# Mutating an antibody Fv against a helix-turn-helix protein

The target is a helix-turn-helix protein from Chryseolinea, or possibly one domain of it: MTQNTKQRNLKKLAAFGNNLQRIRIEKGISQEDLADRANVAFSTINKVENGHLNTGVCTVFDLARALKVSPKDLFDF

The starting Fv, with heavy (HC) and light (LC) chains each numbered sequentially: VH: EVKLVESGGGLVKPGGSLKLSCTASGITVDEYMTSWVRQIPEKRLEWVASISSEGSAYYPDSVKGRFTISRDNVRNILYLQMSSLRSEDTALYYCARLIAYSYWGQGTLVTVSS VL: DIVMTQAAFSNPVTLGTSASISCRSTKSLSQNNGNDQLYWYLQKPGQSPQLLIYQVSYRASGVPDRFSSSGSGTDFTLRISRVEAEDVGVYYCAQFSDQYFTFGGGTKLEIK

Backbone model:
């Protein structure tokens, strides 16, 4: 993996995390409640929102279901 | 197109109760966090309640245990049940969506006085 | 508890010049990745408040680009370039953390 690819990947993880956080906050849902609704650990939500975890696609679908949004809304950044 | 209309304000004695309503159109009260914010005339804004899209309610310590936020998703109405009212609760009460797409009603006046 | 502090009045400004309004919190609002939940609202005379800025730097829909905001942690500033008569009102900062919203006391912008 090249250095430019690593930096672009970190930017994408940060952008995804920021967008997830924005949607969650607009809905008024705490990180703990989102974790419970998505059936994931609290630390997973925290790390994903902070851009510190490259989560799997199934988790992304679980997050969209838990937030009652389309999966594409999580990538609208 | 988005309208929030508060009602139910009025004069009440200390220790009394009052239920405020906020009728929404153009948005649904359960899609996003919806809140009550109050303002003493020419003074600061104070957040007093929020209800999340999934129905969790949150309150500051100043009103916790005395105020209850709720909603009727069929009629698209947000409520604030106020009890054990004090003179410091006298304010104009706004129904609002506060974050990103901010919509506010005109407010309904609550006066707590002997 | 987080307290948001603002001066009650700005320095009076001449139309067409710039104004700055400061906001300070008693506790750092820093989130991981710098996503401070700091908001600015304007209440024009006789009107309900309206959102200007969310998350420090994002303008709400319909807000002119002469409004901008900066800061992090405990210190935040709203800047208004080319002040217009319609900008008169009270500017509130607010924070949202742990599901709680806290407003500052408001700063009244005065012309002249």
């Amino acid at each position: 993996m090249t250095q430019n690819t690593k930096q672009r990947n970190l930017k994408k993880l940060a952008a995804f995390g920021n967008n997830l956080q924005r949607i969650r906050i607009e809905k008024g849902i705490s990180q703990e409640d989102l974790a419970d609704r998505a059936n994931v650990a609290f630390s997973t939500i925290n790390k994903v929102e902070n851009g510190h975890l490259n989560t799997g696609v199934c988790t992304v679908f679980d997050l969209a279901r838990a937030l009652k949004v389309s999966p594409k809304d999580l990538f609208d950044f | 197109e988005v309208k929030l209309v508060e009602s139910g304000g009025g004069l009440v004695k200390p220790g009394g109760s009052l239920k405020l309503s906020c009728t929404a159109s153009g948005i649904t009260v359960d899609e996003y966090m919806t809140s009550w914010v109050r303002q003493i005339p020419e003074k600061r804004l104070e957040w007093v309640a929020s209800i999340s899209s999934e129905g969790s309610a949150y309150y500051p310590d100043s009103v916790k245990g005395r105020f209850t936020i709720s909603r009727d998703n069929v009629r698209n109405i947000l409520y604030l049940q106020m009890s054990s009212l004090r003179s410091e609760d006298t304010a104009l009460y706004y129904c609002a969506r506060l974050i990103a797409y901010s919509y506010w009603g005109q407010g309904t006046l609550v006066t707590v006085s002997s | 508890d987080i307290v948001m502090t603002q001066a009650a009045f700005s320095n009076p400004v001449t139309l067409g010049t710039s104004a700055s309004i400061s906001c300070r919190s008693t506790k750092s609002l820093s989130q991981n990745n710098g996503n401070d939940q700091l908001y600015w609202y304007l209440q024009k005379p006789g009107q309900s408040p309206q959102l200007l800025i969310y998350q420090v730097s994002y303008r709400a829909s319909g807000v002119p680009d002469r409004f901008s905001s900066s800061g992090s942690g405990t210190d935040f500033t709203l800047r208004i370039s080319r002040v217009e008569a319609e900008d008169v009102g009270v500017y509130y900062c607010a924070q949202f953390s742990d599901q709680y919203f806290t407003f500052g006391g408001g700063t009244k912008l005065e012309i002249k």

All structures and binding outcomes here are computed predictions, and none has been checked by experiment.

## HC I99L

HC Ile99, in CDR-H3, rests against target Ile25, so what happens if it becomes leucine? Predicted binding is about the same, and the starting design remains the running best. Leucine touches target Ile25 and Glu26, suggesting that either aliphatic shape fits.

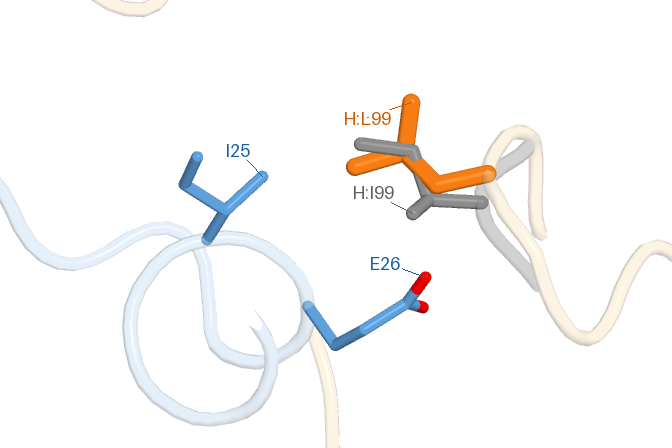
HC I99L beside target Ile25 and Glu26, with the old side chain gray, the new one orange and target residues blue. In every panel, a dashed line is a polar contact in that particular model; some don't hold up in repeat predictions, and the text doesn't count them.

## HC S53T + HC S56N

In CDR-H2, HC Ser53 lies against target Lys27, their backbones hydrogen-bonded, while HC Ser56 grazes target Asp33. How do threonine and asparagine compare? The pair comes out behind in the prediction and is dropped. Threonine adds a bond to the target Lys27 backbone and asparagine makes no lasting contact, but this design cannot separate their effects.

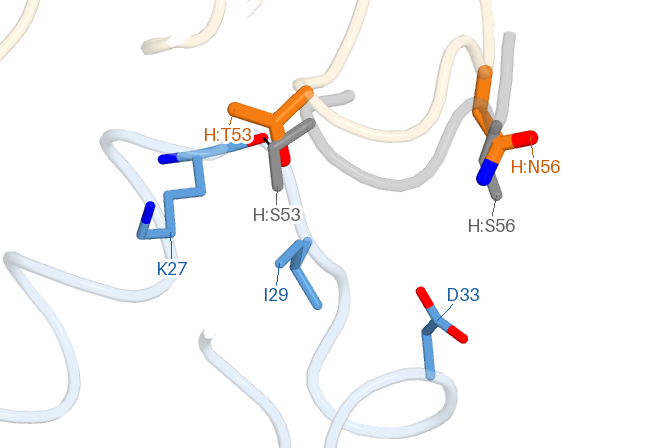
HC S53T + HC S56N with target Lys27, Ile29 and Asp33.

## HC S53T

What if only HC Ser53, the partner of target Lys27, becomes threonine? The calculation disfavors this too, so serine stays. The extra hydrogen bond appears again, and in both designs HC Tyr58 loses its bond to target Asp33. Threonine branches close to the backbone, which may shift the loop.

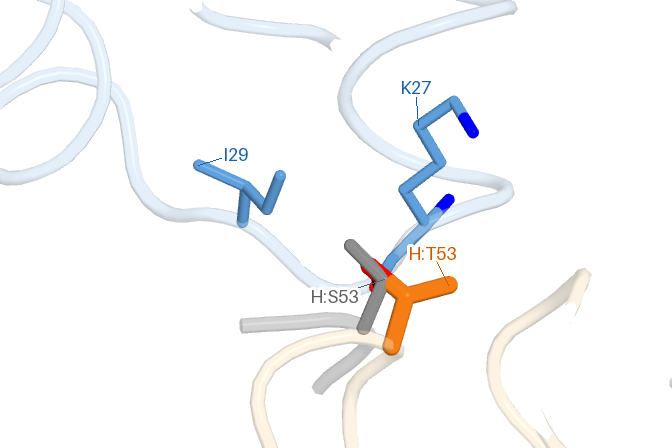
HC S53T with target Lys27 and Ile29.

## LC N35H

LC Asn35, in CDR-L1, hydrogen-bonds to Asn18 and Gln21 on a target helix. What does histidine do here? It is predicted to diminish binding and is set aside. The ring touches both residues but bonds only to target Asn18. Although new bonds form nearby, the smaller amide probably suits this polar pair better.

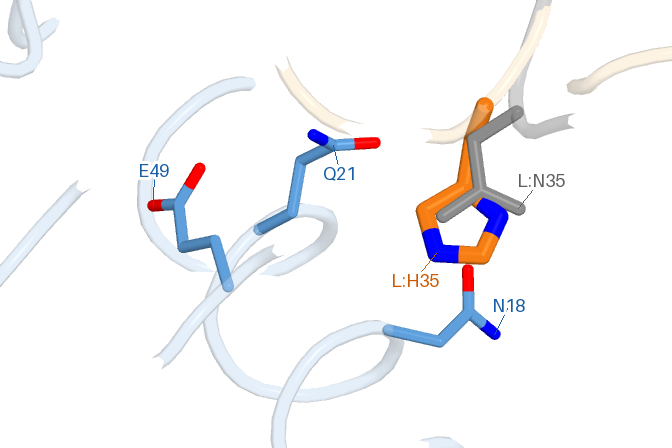
LC N35H with target Asn18, Gln21 and Glu49.

## HC S53K + HC E54K

HC Ser53 meets target Lys27, and HC Glu54 lies against target Ile29 and Arg37, near the like-charged Asp33. How do two lysines fare? They are strongly disfavored by the calculation and discarded. No reliable pose emerges, so repulsion from target Lys27, Arg37 and Lys68 is only a plausible explanation.

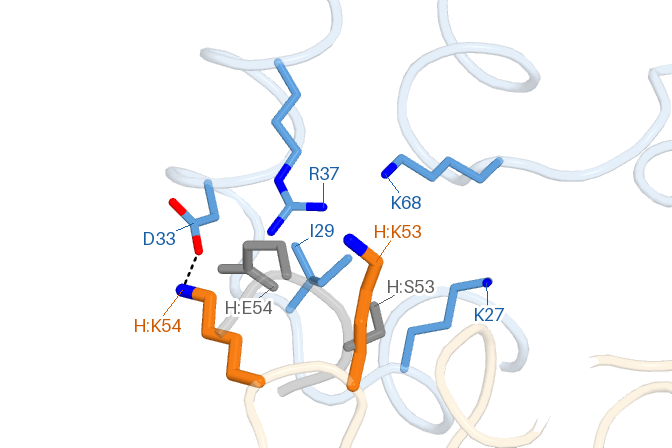
HC S53K + HC E54K with target Lys27, Ile29, Asp33, Arg37 and Lys68.

## HC Y32H + HC M33W

In CDR-H1, HC Tyr32 leans on target Glu26, while HC Met33 bonds to it backbone to backbone and touches target Gly28. What follows from histidine and tryptophan? The design comes out far behind in the prediction and is dropped. Its placement on the target is uncertain. Tryptophan may crowd the closely paired backbones, though losing tyrosine could also matter.

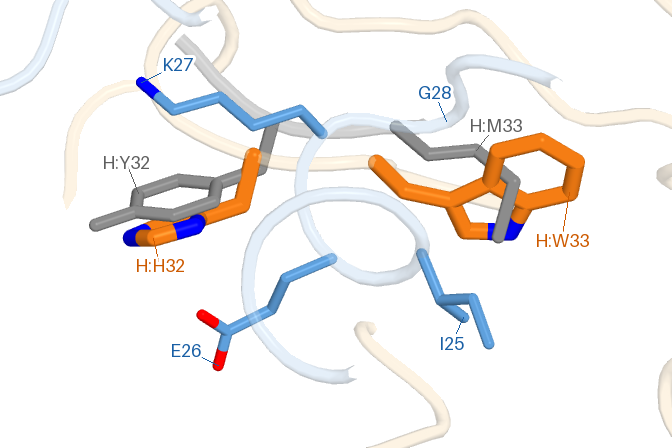
HC Y32H + HC M33W with target Ile25, Glu26, Lys27 and Gly28.

## HC I99Y

What if tyrosine replaces HC Ile99 against target Ile25? This is predicted to diminish binding sharply, so isoleucine stays. Tyrosine touches target Ile25 and Glu26, as leucine does, but LC Gln99 loses its bond to the target Gly28 backbone. The larger ring may push the interface out of register.

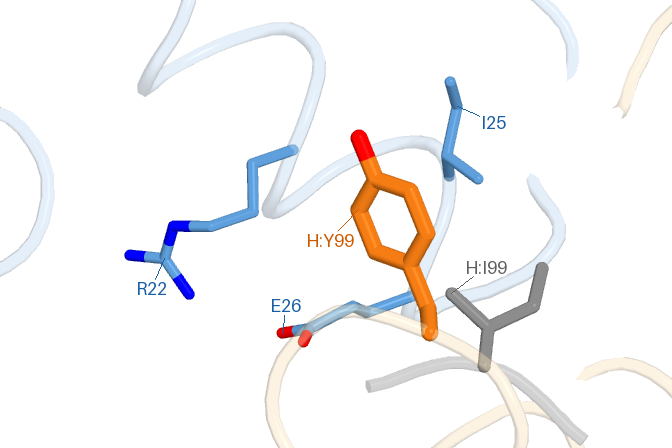
HC I99Y with target Arg22, Ile25 and Glu26.

## HC Y101V

HC Tyr101, in CDR-H3, has no consistent contact with the target. What comes of changing it to valine? The mutation is favored by the calculation and enters the running best. Valine makes no consistent contact either, so its contacts do not explain the gain. Perhaps a smaller side chain lets the loop settle more easily.

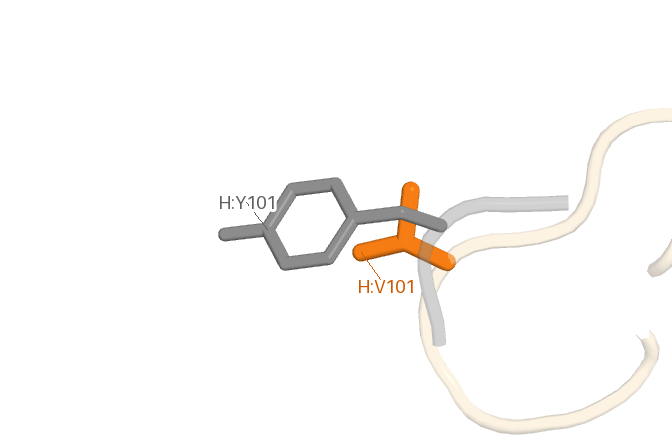
HC Y101V, with no target residue near enough to draw.

## HC Y58L + LC F96W

HC Tyr58, in CDR-H2, hydrogen-bonds to target Asp33, and LC Phe96, in CDR-L3, presses on target Ile25. How do leucine and tryptophan perform? The prediction is roughly level, and neither is kept. Leucine loses touch with the target, while tryptophan stays on Ile25. New salt bridges from HC Glu54 to target Arg37 and Lys68 may offset lost hydrogen bonds.

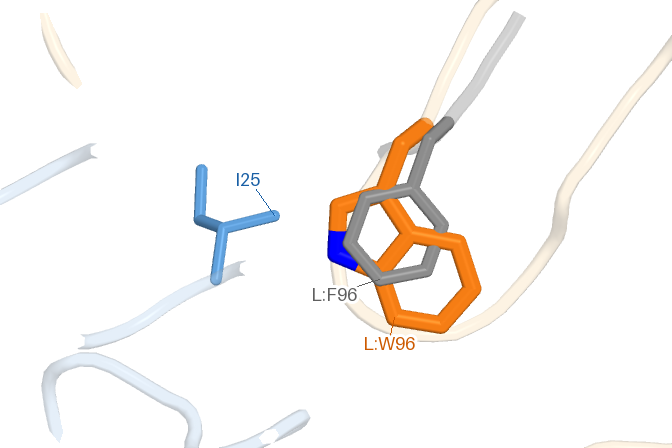
LC F96W with target Ile25.

## HC S52N

HC Ser52, in CDR-H2, sits against Gly28 in a target loop, so what does asparagine change? Predicted binding hardly moves, and the running best stands. Asparagine bonds to the target Gly28 backbone while LC Gln99 stops doing so, possibly an even trade.

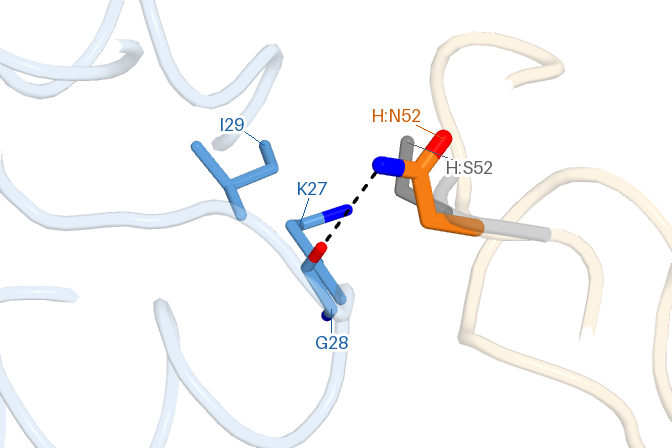
HC S52N with target Lys27, Gly28 and Ile29.

## HC S56A

What if HC Ser56, which brushes target Asp33, becomes alanine? The calculation shows no clear preference, so serine remains. Alanine makes no lasting contact, suggesting that the hydroxyl contributes little.

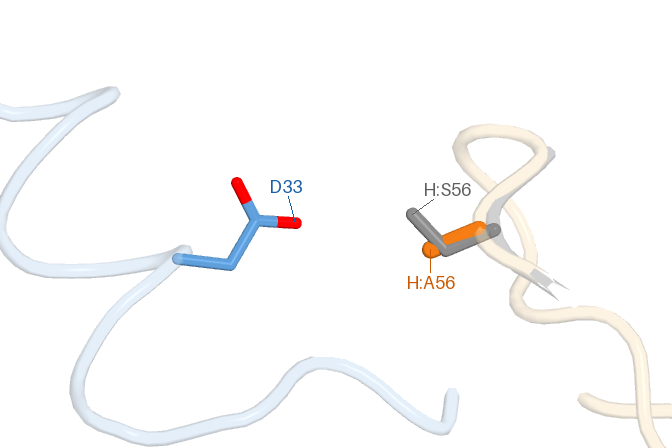
HC S56A with target Asp33.

## HC R97H + LC N33D

In the running best, HC Arg97 of CDR-H3 forms a salt bridge with target Glu26, and LC Asn33 of CDR-L1 bonds to target Gln21 and touches Asn50. Where do histidine and aspartate leave the design? It comes out behind in the prediction and is set aside. The salt bridge disappears, and aspartate only skims target Asn50. Either loss could be responsible.

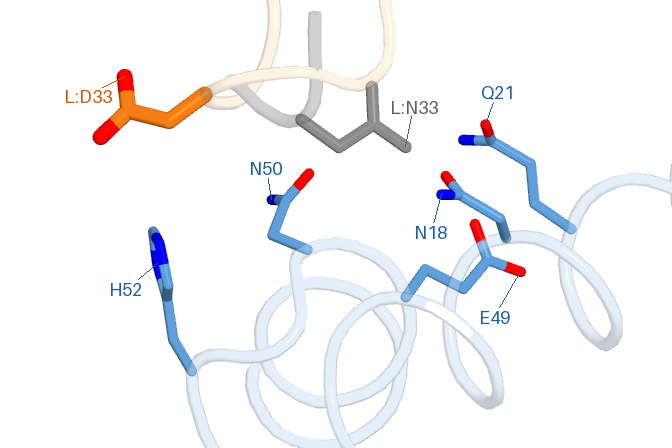
LC N33D with target Asn18, Gln21, Glu49, Asn50 and His52.

## HC S52V

How does valine fare in place of HC Ser52, against target Gly28? It is heavily disfavored by the calculation and discarded. Valine still touches the glycine, but HC Met33 no longer does. Since asparagine is tolerated, the trouble is more likely branching near the backbone or lost polarity than size alone.

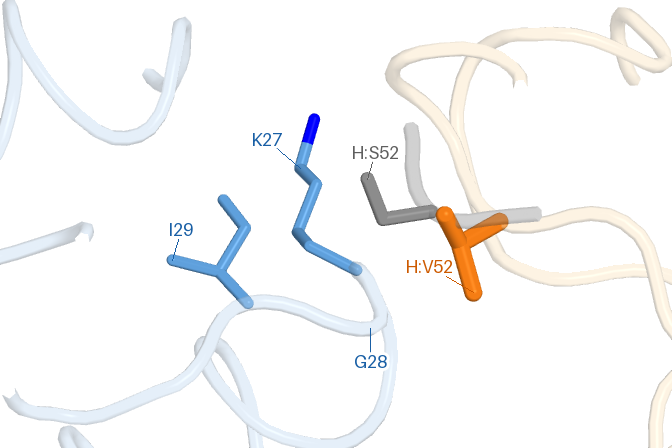
HC S52V with target Lys27, Gly28 and Ile29.

## HC S53F

What happens when HC Ser53, paired with target Lys27, becomes phenylalanine? The mutation is predicted to boost binding and joins HC Y101V in the running best. The backbone bond survives, and contact extends from target Lys27 to Ile29, Arg37, Leu67 and Lys68. The ring probably covers a patch formed by hydrophobic side chains and the carbon stems of charged ones, beyond serine's reach.

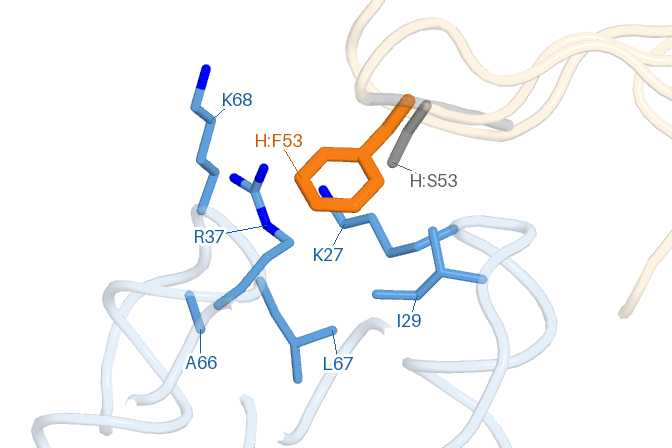
HC S53F with target Lys27, Ile29, Arg37, Ala66, Leu67 and Lys68.

## LC Q31N

LC Gln31, in CDR-L1, just reaches target Gln21, so what does a shorter amide do? The prediction is essentially unchanged, and glutamine stays. Asparagine makes the same glancing contact, which suggests a peripheral position.

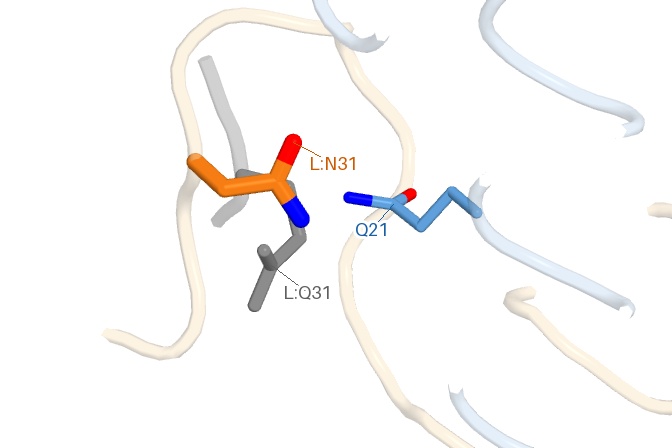
LC Q31N with target Gln21.

## HC S52N + HC Y58R

HC Ser52 rests on target Gly28, and HC Tyr58 now only grazes target Gly28 and Asp33. What do asparagine and arginine do together? The pair comes out ahead in the prediction, and both are carried forward. Asparagine bonds to the target Gly28 backbone, arginine finds no stable partner, and HC Glu54 gains a salt bridge to target Arg37. HC S52N alone is neutral in a design lacking HC Phe53, so the gain could reflect arginine, the combination or the changed background.

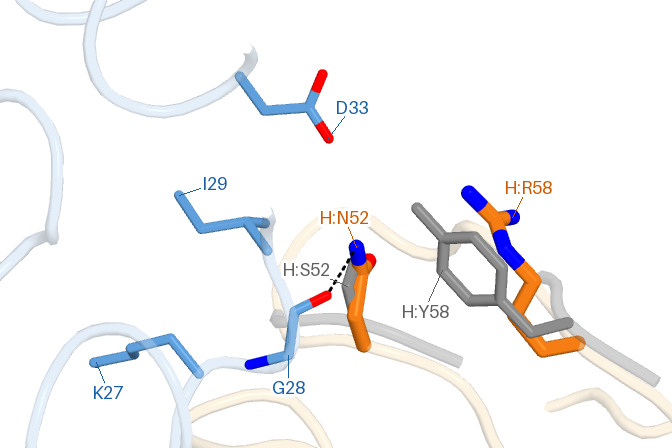
HC S52N + HC Y58R with target Lys27, Gly28, Ile29 and Asp33.

## HC S52N + HC S53F + HC Y58R + HC Y101V

The best design overall carries these mutations and comes out far ahead of the start in the prediction, with a confidently modelled interface: VH: EVKLVESGGGLVKPGGSLKLSCTASGITVDEYMTSWVRQIPEKRLEWVASINFEGSARYPDSVKGRFTISRDNVRNILYLQMSSLRSEDTALYYCARLIAVSYWGQGTLVTVSS VL: DIVMTQAAFSNPVTLGTSASISCRSTKSLSQNNGNDQLYWYLQKPGQSPQLLIYQVSYRASGVPDRFSSSGSGTDFTLRISRVEAEDVGVYYCAQFSDQYFTFGGGTKLEIK

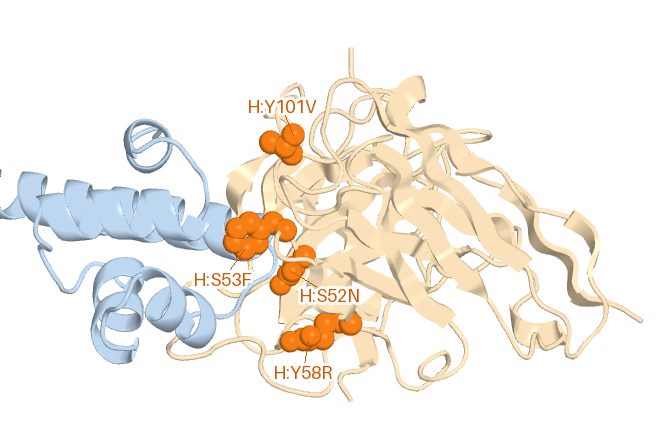
The whole final complex, with the target pale blue, the binder pale orange and the mutated side chains as orange spheres.

## What this target wants from a binder

The predictions favor a close fit along target Ile25 to Ile29, with backbone hydrogen bonds from HC Met33 to target Glu26 and from HC Phe53 to target Lys27. An aromatic ring at HC 53 extends that fit toward target Leu67. Next door, HC 52 suits a small polar residue, serine or asparagine. Target Ile25 is best met by an aliphatic side chain at HC 99, alongside an aromatic one at LC 96.

Around this core, the calculation favors keeping LC Asn35 for target Asn18 and Gln21. It also favors retaining HC Arg97, opposite target Glu26, and LC Asn33, though these are tested only together. Valine at HC 101 is preferred, as is arginine at HC 58 when paired with HC Asn52, for reasons that may be indirect.

The predictions argue against valine at HC 52, threonine at HC 53, tyrosine at HC 99 and histidine at LC 35. They also disfavor paired lysines at HC 53 and 54, and histidine at HC 32 combined with tryptophan at HC 33. An added hydrogen bond does not by itself improve predicted binding, so weigh each new contact against those it displaces.